# Reading an antibody interface on a Paenibacillaceae transcriptional regulator

The starting design is an antibody Fv that sits against a transcriptional regulator from Paenibacillaceae, or possibly one domain of that protein. All structures and binding effects described here come from computation, and none from measurement.

Target: MTVILKPGVLDNLRNDMKMNDQEFSEFIGVSRSQLWRAKLPAVDKRFSLGKDFIAKVLAAFPNRTFEDIFFLDKVSHVCDKEISA

Starting design: VH: QVQLVQSGAEVRKPGASVKVSCKASGDGFRYTIISWVRQAPGQGLEWMGGIIILADFRNYAQAFQGRVTITANESTSTAYMELSSLRSEDTAIYYCARHDLLGRQFQYWGAGTLVTVSS VL: DIQMTQSPSTLSASIGDRVTITCRASEGISNYLAWYQQKPGKAPKLLIYKASSLQSGAPSRFSGSGSGTDFTLTISSLQPDDFATYYCQQDKPRIRTFGGGTKLEIK

Residues are numbered sequentially along each chain, not by an antibody numbering scheme. Binder residues carry the label VH or VL.

The heavy chain covers a largely hydrophobic surface. In CDR-H2, VH Phe57 lies against target Ala55, Leu58 and Ala59, and VH Ala55 meets target Ile54 on the same helix. VH Tyr31 in CDR-H1 rests on target Met1 and Leu72. From CDR-H3, VH Leu101 contacts target Phe66, VH Leu102 contacts target Leu72, and VH Arg104 forms a salt bridge with target Glu67.

The light chain uses CDR-L3 to reach the loop that follows the helix. VL Pro93 sits against target Asn63, Arg64 and Thr65. VL Arg94 hydrogen bonds to the backbone of target Leu58, Phe61, Pro62 and Arg64.

Each mutant is compared with the parent sequence, meaning the best design up to that point. At first, this is the starting design.

## VH Phe57Val

With VH Phe57Val, predicted binding is greatly reduced. The original ring spreads across target Ala55, Leu58 and Ala59, whereas the mutant has no reliable pose from which to read contacts. Alanines leave a low, nonpolar patch on a helix, and valine is probably too short to cover it.

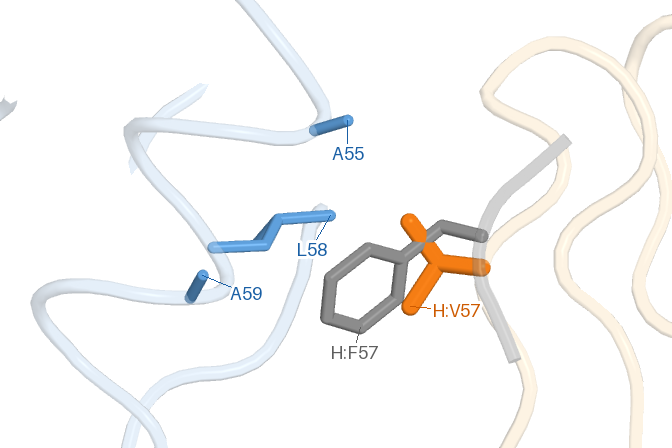
VH Phe57Val beside target Ala55, Leu58 and Ala59, with the old side chain in gray, the new one in orange and target residues in blue. Throughout, dashed lines are the polar contacts of just the one model drawn; some don't hold up in repeat predictions, and the text doesn't count them.

## VH Phe57Ile

VH Phe57Ile also greatly reduces predicted binding, and the placement of the antibody is again uncertain. Isoleucine is larger than valine and strongly hydrophobic, but it too branches close to the backbone and has no flat face. This suggests that the helical patch needs reach and shape as well as nonpolar character.

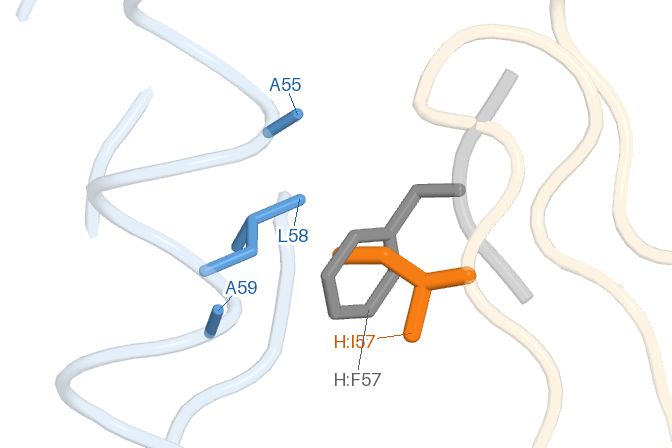
VH Phe57Ile near target Ala55, Leu58 and Ala59.

## VH Leu102Pro

Predicted binding is reduced by VH Leu102Pro. The leucine rests against target Leu72, while the proline mutant cannot be positioned with confidence. Proline removes a backbone NH and restricts the backbone angles, so it may distort CDR-H3, which also carries the contacts to target Phe66 and Glu67.

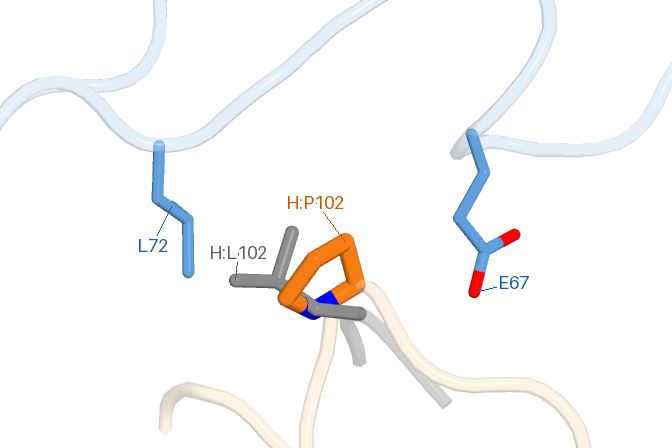
VH Leu102Pro with target Glu67 and Leu72.

## VH Leu54Phe

The substitution VH Leu54Phe leaves predicted binding greatly reduced. The leucine only grazes target Val3, Lys51, Ile54 and Phe66, and no dependable pose emerges with phenylalanine. Light contact does not guarantee spare room. The ring may be hard to accommodate in this otherwise unaltered CDR-H2, though no clash can be identified.

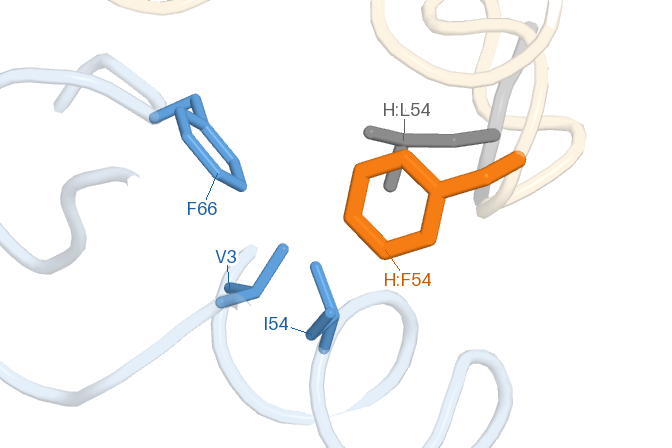
VH Leu54Phe among target Val3, Ile54 and Phe66.

## VL Pro93Thr

VL Pro93Thr improves predicted binding. Proline lies against target Asn63, Arg64 and Thr65, whereas threonine only brushes Asn63 and Thr65. Elsewhere, VH Leu102 gains contact with target Phe71. A small adjustment in how the Fv sits may be responsible, since the local contacts do not explain the gain. This mutant becomes the parent sequence.

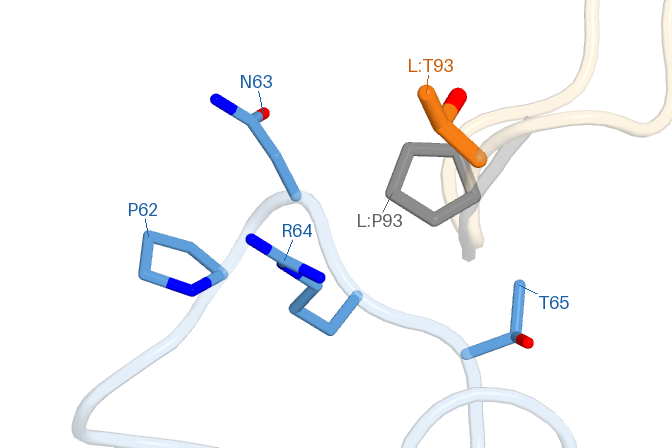
VL Pro93Thr alongside target Pro62, Asn63, Arg64 and Thr65.

## VH Tyr31Arg

For VH Tyr31Arg, predicted binding is reduced. Tyrosine covers target Met1 and Leu72, but arginine loses the methionine and keeps only a faint contact with the leucine. These nonpolar side chains probably suit a broad ring better than a flexible chain with a charged tip.

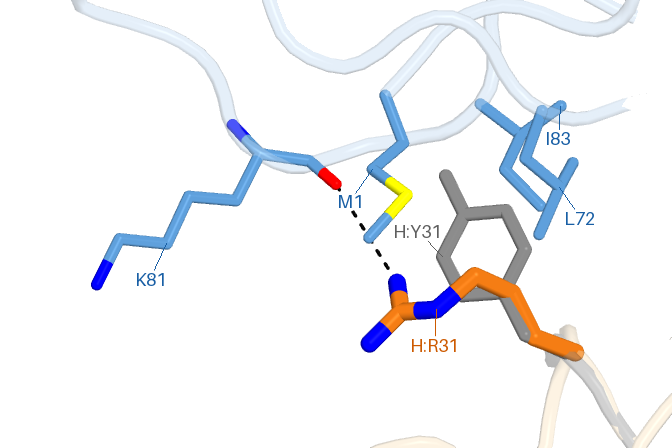
VH Tyr31Arg with target Met1, Leu72, Lys81 and Ile83.

## VH Tyr31Phe/Arg104Val and VL Thr93Val

Combining VH Tyr31Phe/Arg104Val with VL Thr93Val reduces predicted binding. VH Phe31 keeps the contacts with target Met1 and Leu72, and VL Val93 settles against target Asn63. VH Leu54 gains contact with target Phe66, while VH Leu102 exchanges target Phe66 and Phe71 for Met1.

The clearest loss is at VH position 104. In the parent sequence, arginine hydrogen bonds to target Thr65 and forms salt bridges with target Glu67 and Asp68. Valine makes no lasting contact at all. Losing the positive partner for this acidic patch is a likely cause, although the mutant does not isolate it.

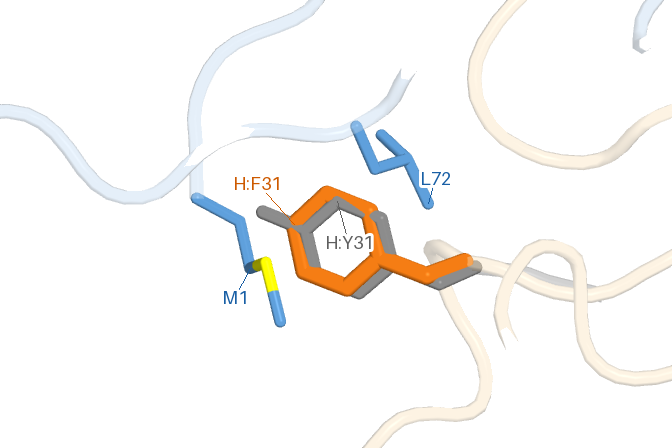
VH Tyr31Phe against target Met1 and Leu72.

## VL Lys92Ala/Arg94Gln

Predicted binding is improved with VL Lys92Ala/Arg94Gln. VL Lys92 only skims target Thr65 and Asp68, and alanine stays similarly peripheral while also brushing Asn63. VL Gln94 preserves the arginine's hydrogen bonds to the backbone of target Leu58, Phe61 and Arg64. It also stays against target Leu58 and Pro62, though the contact with Thr65 goes. VH Leu102 loses target Phe66.

Backbone carbonyls at the end of a helix accept hydrogen bonds from a neutral amide as well as from arginine. Shedding positive charge may make CDR-L3 less costly to bury, but the contacts show no obvious gain and neither substitution can be credited alone. Both enter the parent sequence.

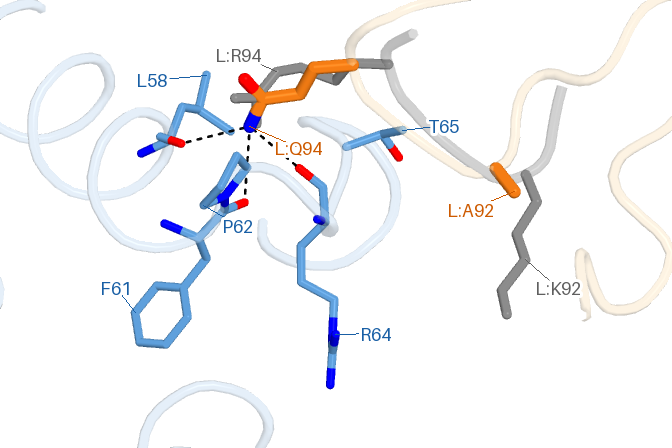
VL Lys92Ala/Arg94Gln near target Leu58, Phe61, Pro62, Arg64 and Thr65.

## VL Gln94Phe

VL Gln94Phe gives reduced predicted binding. The hydrogen bonds to the target backbone disappear, as does the packing against target Leu58 and Pro62. The ring makes only glancing contact with target Arg64 and Thr65. Arginine and glutamine both have hydrogen bond donors in their side chains and phenylalanine has none, which probably explains the difference.

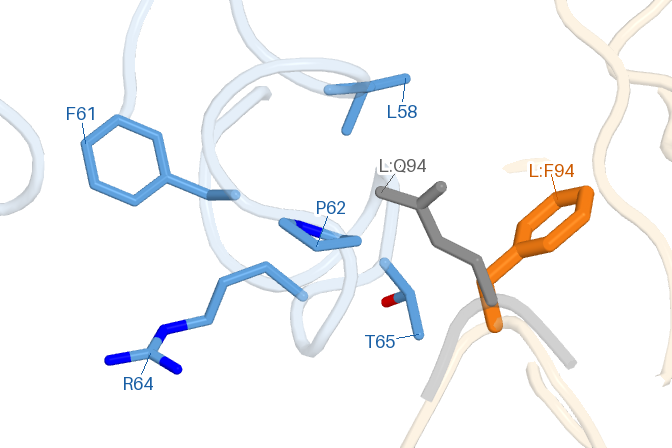
VL Gln94Phe with target Leu58, Phe61, Pro62, Arg64 and Thr65.

## VH Ile33Thr/Leu102Glu and VL Ser53Thr

Together, VH Ile33Thr/Leu102Glu and VL Ser53Thr improve predicted binding. VH Thr33 gives up the isoleucine's marginal contact with target Glu67, and VL position 53 has no persistent target contact before or after. VH Glu102 still lies against target Leu72 but no longer reaches Phe71.

Glutamate can pack through its methylene groups while leaving its charge in water, and unlike proline it keeps a normal backbone. That may explain why it is tolerated, but the source of the improvement is not evident from the contacts. All these substitutions pass into the parent sequence.

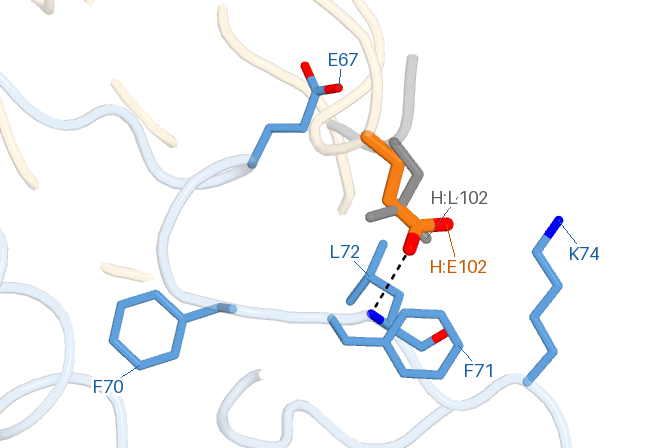
VH Leu102Glu near target Glu67, Phe70, Phe71, Leu72 and Lys74.

## VL Thr93Pro

Restoring proline through VL Thr93Pro leaves predicted binding essentially unchanged. Threonine now rests on target Asn63, and proline does the same. VL Gln94 gains a backbone-to-backbone hydrogen bond with target Pro62, while VH Arg104 loses its packing against target Glu67. The earlier advantage of threonine thus seems to depend on the surrounding sequence. The parent sequence keeps it.

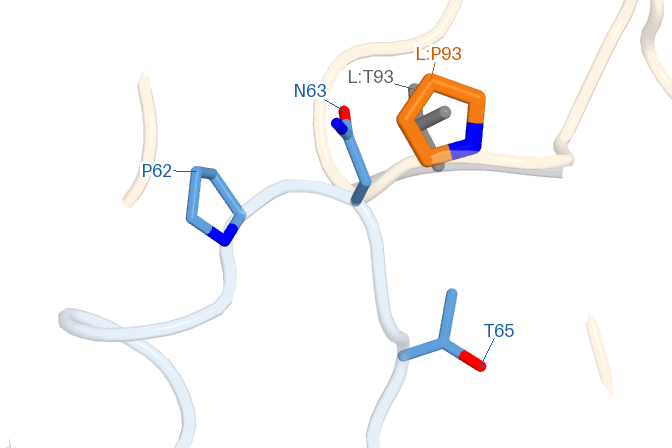
VL Thr93Pro beside target Pro62, Asn63 and Thr65.

## VL Asp91Glu/Thr93Leu

Predicted binding is about the same with VL Asp91Glu/Thr93Leu. VL Glu91 loses the aspartate's slight contact with target Thr65, and VL Leu93 takes over the contact with target Asn63. VL Gln94 no longer packs against target Leu58, but its hydrogen bonds remain. The altered contacts appear to matter little in sum, and the parent sequence stands.

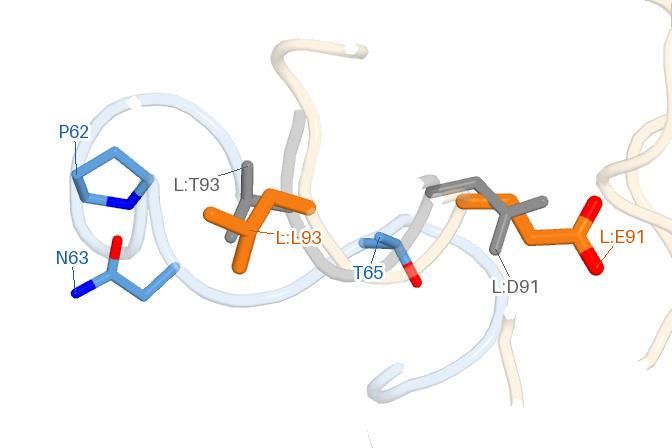
VL Asp91Glu/Thr93Leu with target Pro62, Asn63 and Thr65.

## VH Tyr31Phe/Leu54Phe/Phe57Leu

In the mutant VH Tyr31Phe/Leu54Phe/Phe57Leu, predicted binding is reduced. VH Phe31 again holds target Met1 and Leu72. VH Phe54 now fits against target Val3, Lys51, Ile54 and Phe66, where leucine makes at most light contact. VH Leu57 keeps target Ala55 and Leu58 but misses Ala59, and VH Ala55 loses target Ile54.

There are polar gains too: VH Glu102 forms a salt bridge with target Lys74, and VL Gln94 adds a backbone hydrogen bond with target Pro62. The smaller residue at VH position 57 may let CDR-H2 shift to admit the new ring, at the price of poorer coverage of the helix. Added contacts need not make a better interface.

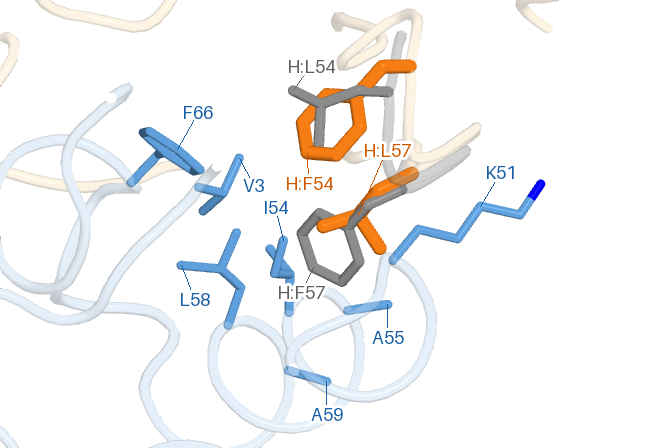
VH Leu54Phe/Phe57Leu with target Val3, Lys51, Ile54, Ala55, Leu58, Ala59 and Phe66.

## VH Phe57Met/Leu101Ile/Arg104Leu

VH Phe57Met/Leu101Ile/Arg104Leu greatly reduces predicted binding. VH Met57 reaches the same helical residues as phenylalanine, and VH Ile101 keeps target Phe66 while adding Leu72. The salt bridge between VH Glu102 and target Lys74 appears again.

VH Leu104, however, merely rests against target Glu67. The hydrogen bond to target Thr65 and the salt bridges to Glu67 and Asp68 are gone. As with valine at this position, leaving the acidic patch without a partner is a plausible cause, though the other substitutions may contribute.

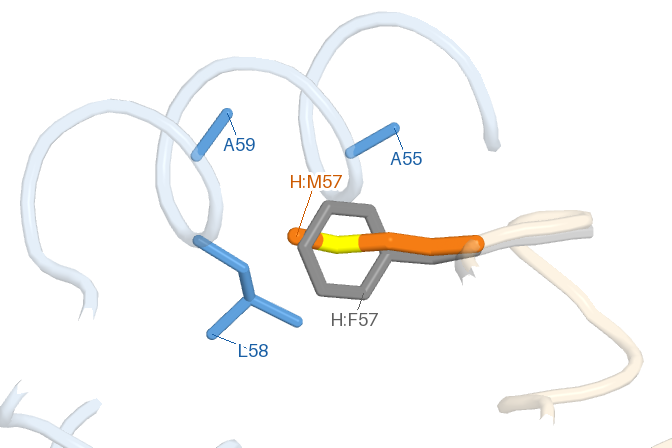
VH Phe57Met over target Ala55, Leu58 and Ala59.

## VH Leu54Tyr/Leu101Asp and VL Ala92Ser

Predicted binding is greatly reduced by VH Leu54Tyr/Leu101Asp with VL Ala92Ser. VH Tyr54 presses more closely on target Val3 and Ile54, and VL Ser92 remains as peripheral as alanine. VH Asp101 leaves target Phe66, instead touching Leu72 and forming a salt bridge with Lys74.

Other contacts rearrange. VH Ile52 meets target Phe66, VH Glu102 trades target Leu72 for a salt bridge with Lys74, and VH Arg104 loses its salt bridge with target Glu67. A carboxylate is a poor partner for a phenyl ring, so the aspartate may displace CDR-H3. Its effect cannot be separated from that of the bulkier tyrosine.

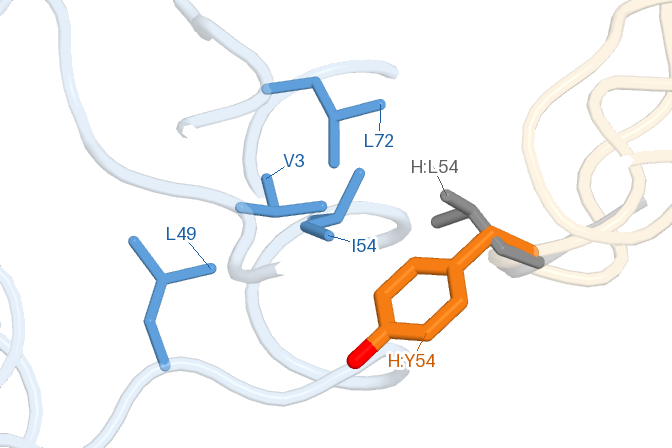
VH Leu54Tyr near target Val3, Leu49, Ile54 and Leu72.

## VL Thr93Leu

On its own, VL Thr93Leu leaves predicted binding effectively unchanged. Leucine contacts target Asn63 just as threonine does. The extra nonpolar bulk apparently finds little to use on this polar loop, and the substitution is not carried forward.

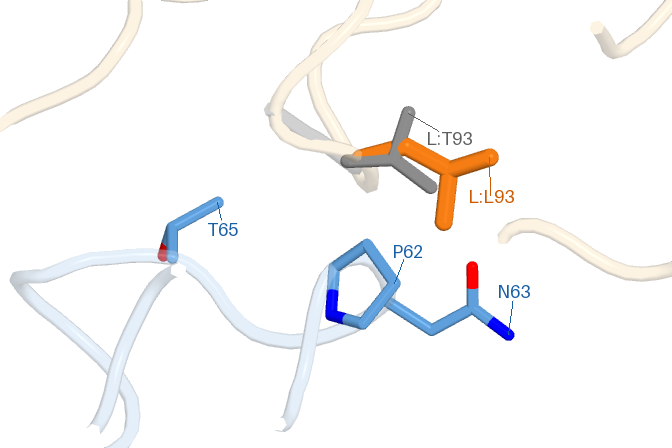
VL Thr93Leu next to target Pro62, Asn63 and Thr65.

## The resulting design

The best design carries VH Ile33Thr/Leu102Glu and VL Ser53Thr/Lys92Ala/Pro93Thr/Arg94Gln. Its predicted binding is greatly improved over the start, and its interface is modelled with confidence.

Final design: VH: QVQLVQSGAEVRKPGASVKVSCKASGDGFRYTTISWVRQAPGQGLEWMGGIIILADFRNYAQAFQGRVTITANESTSTAYMELSSLRSEDTAIYYCARHDLEGRQFQYWGAGTLVTVSS VL: DIQMTQSPSTLSASIGDRVTITCRASEGISNYLAWYQQKPGKAPKLLIYKASTLQSGAPSRFSGSGSGTDFTLTISSLQPDDFATYYCQQDATQIRTFGGGTKLEIK

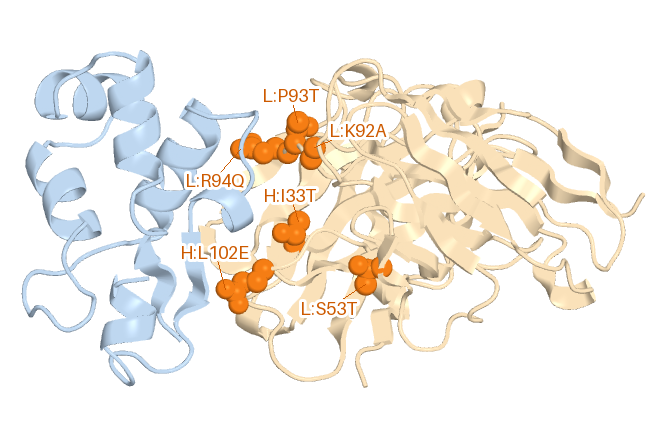
The whole final complex, with the target in pale blue, the binder in pale orange and side chains that differ from the start as orange spheres.

## What this target asks of a binder

The predictions favor broad nonpolar coverage. They prefer phenylalanine at VH position 57 over target Ala55, Leu58 and Ala59, and an aromatic ring at VH position 31 against target Met1 and Leu72. They also support keeping VH Ala55 by target Ile54 and VH Leu101 on target Phe66, though neither is tested alone.

The favored polar contacts are a side-chain donor such as VL Gln94 for the backbone at the end of the target helix, and VH Arg104 for target Thr65, Glu67 and Asp68. Evidence for the arginine comes only from combined substitutions. VL position 93 is permissive, accepting threonine, proline or leucine in the final background.

The predictions disfavor valine or isoleucine at VH position 57, arginine at VH position 31, proline at VH position 102 and phenylalanine at VL position 94. Every mutant with a ring at VH position 54 or a nonpolar residue at VH position 104 also fares worse. Finally, a salt bridge to target Lys74 does not appear to make up for disturbing the main contacts.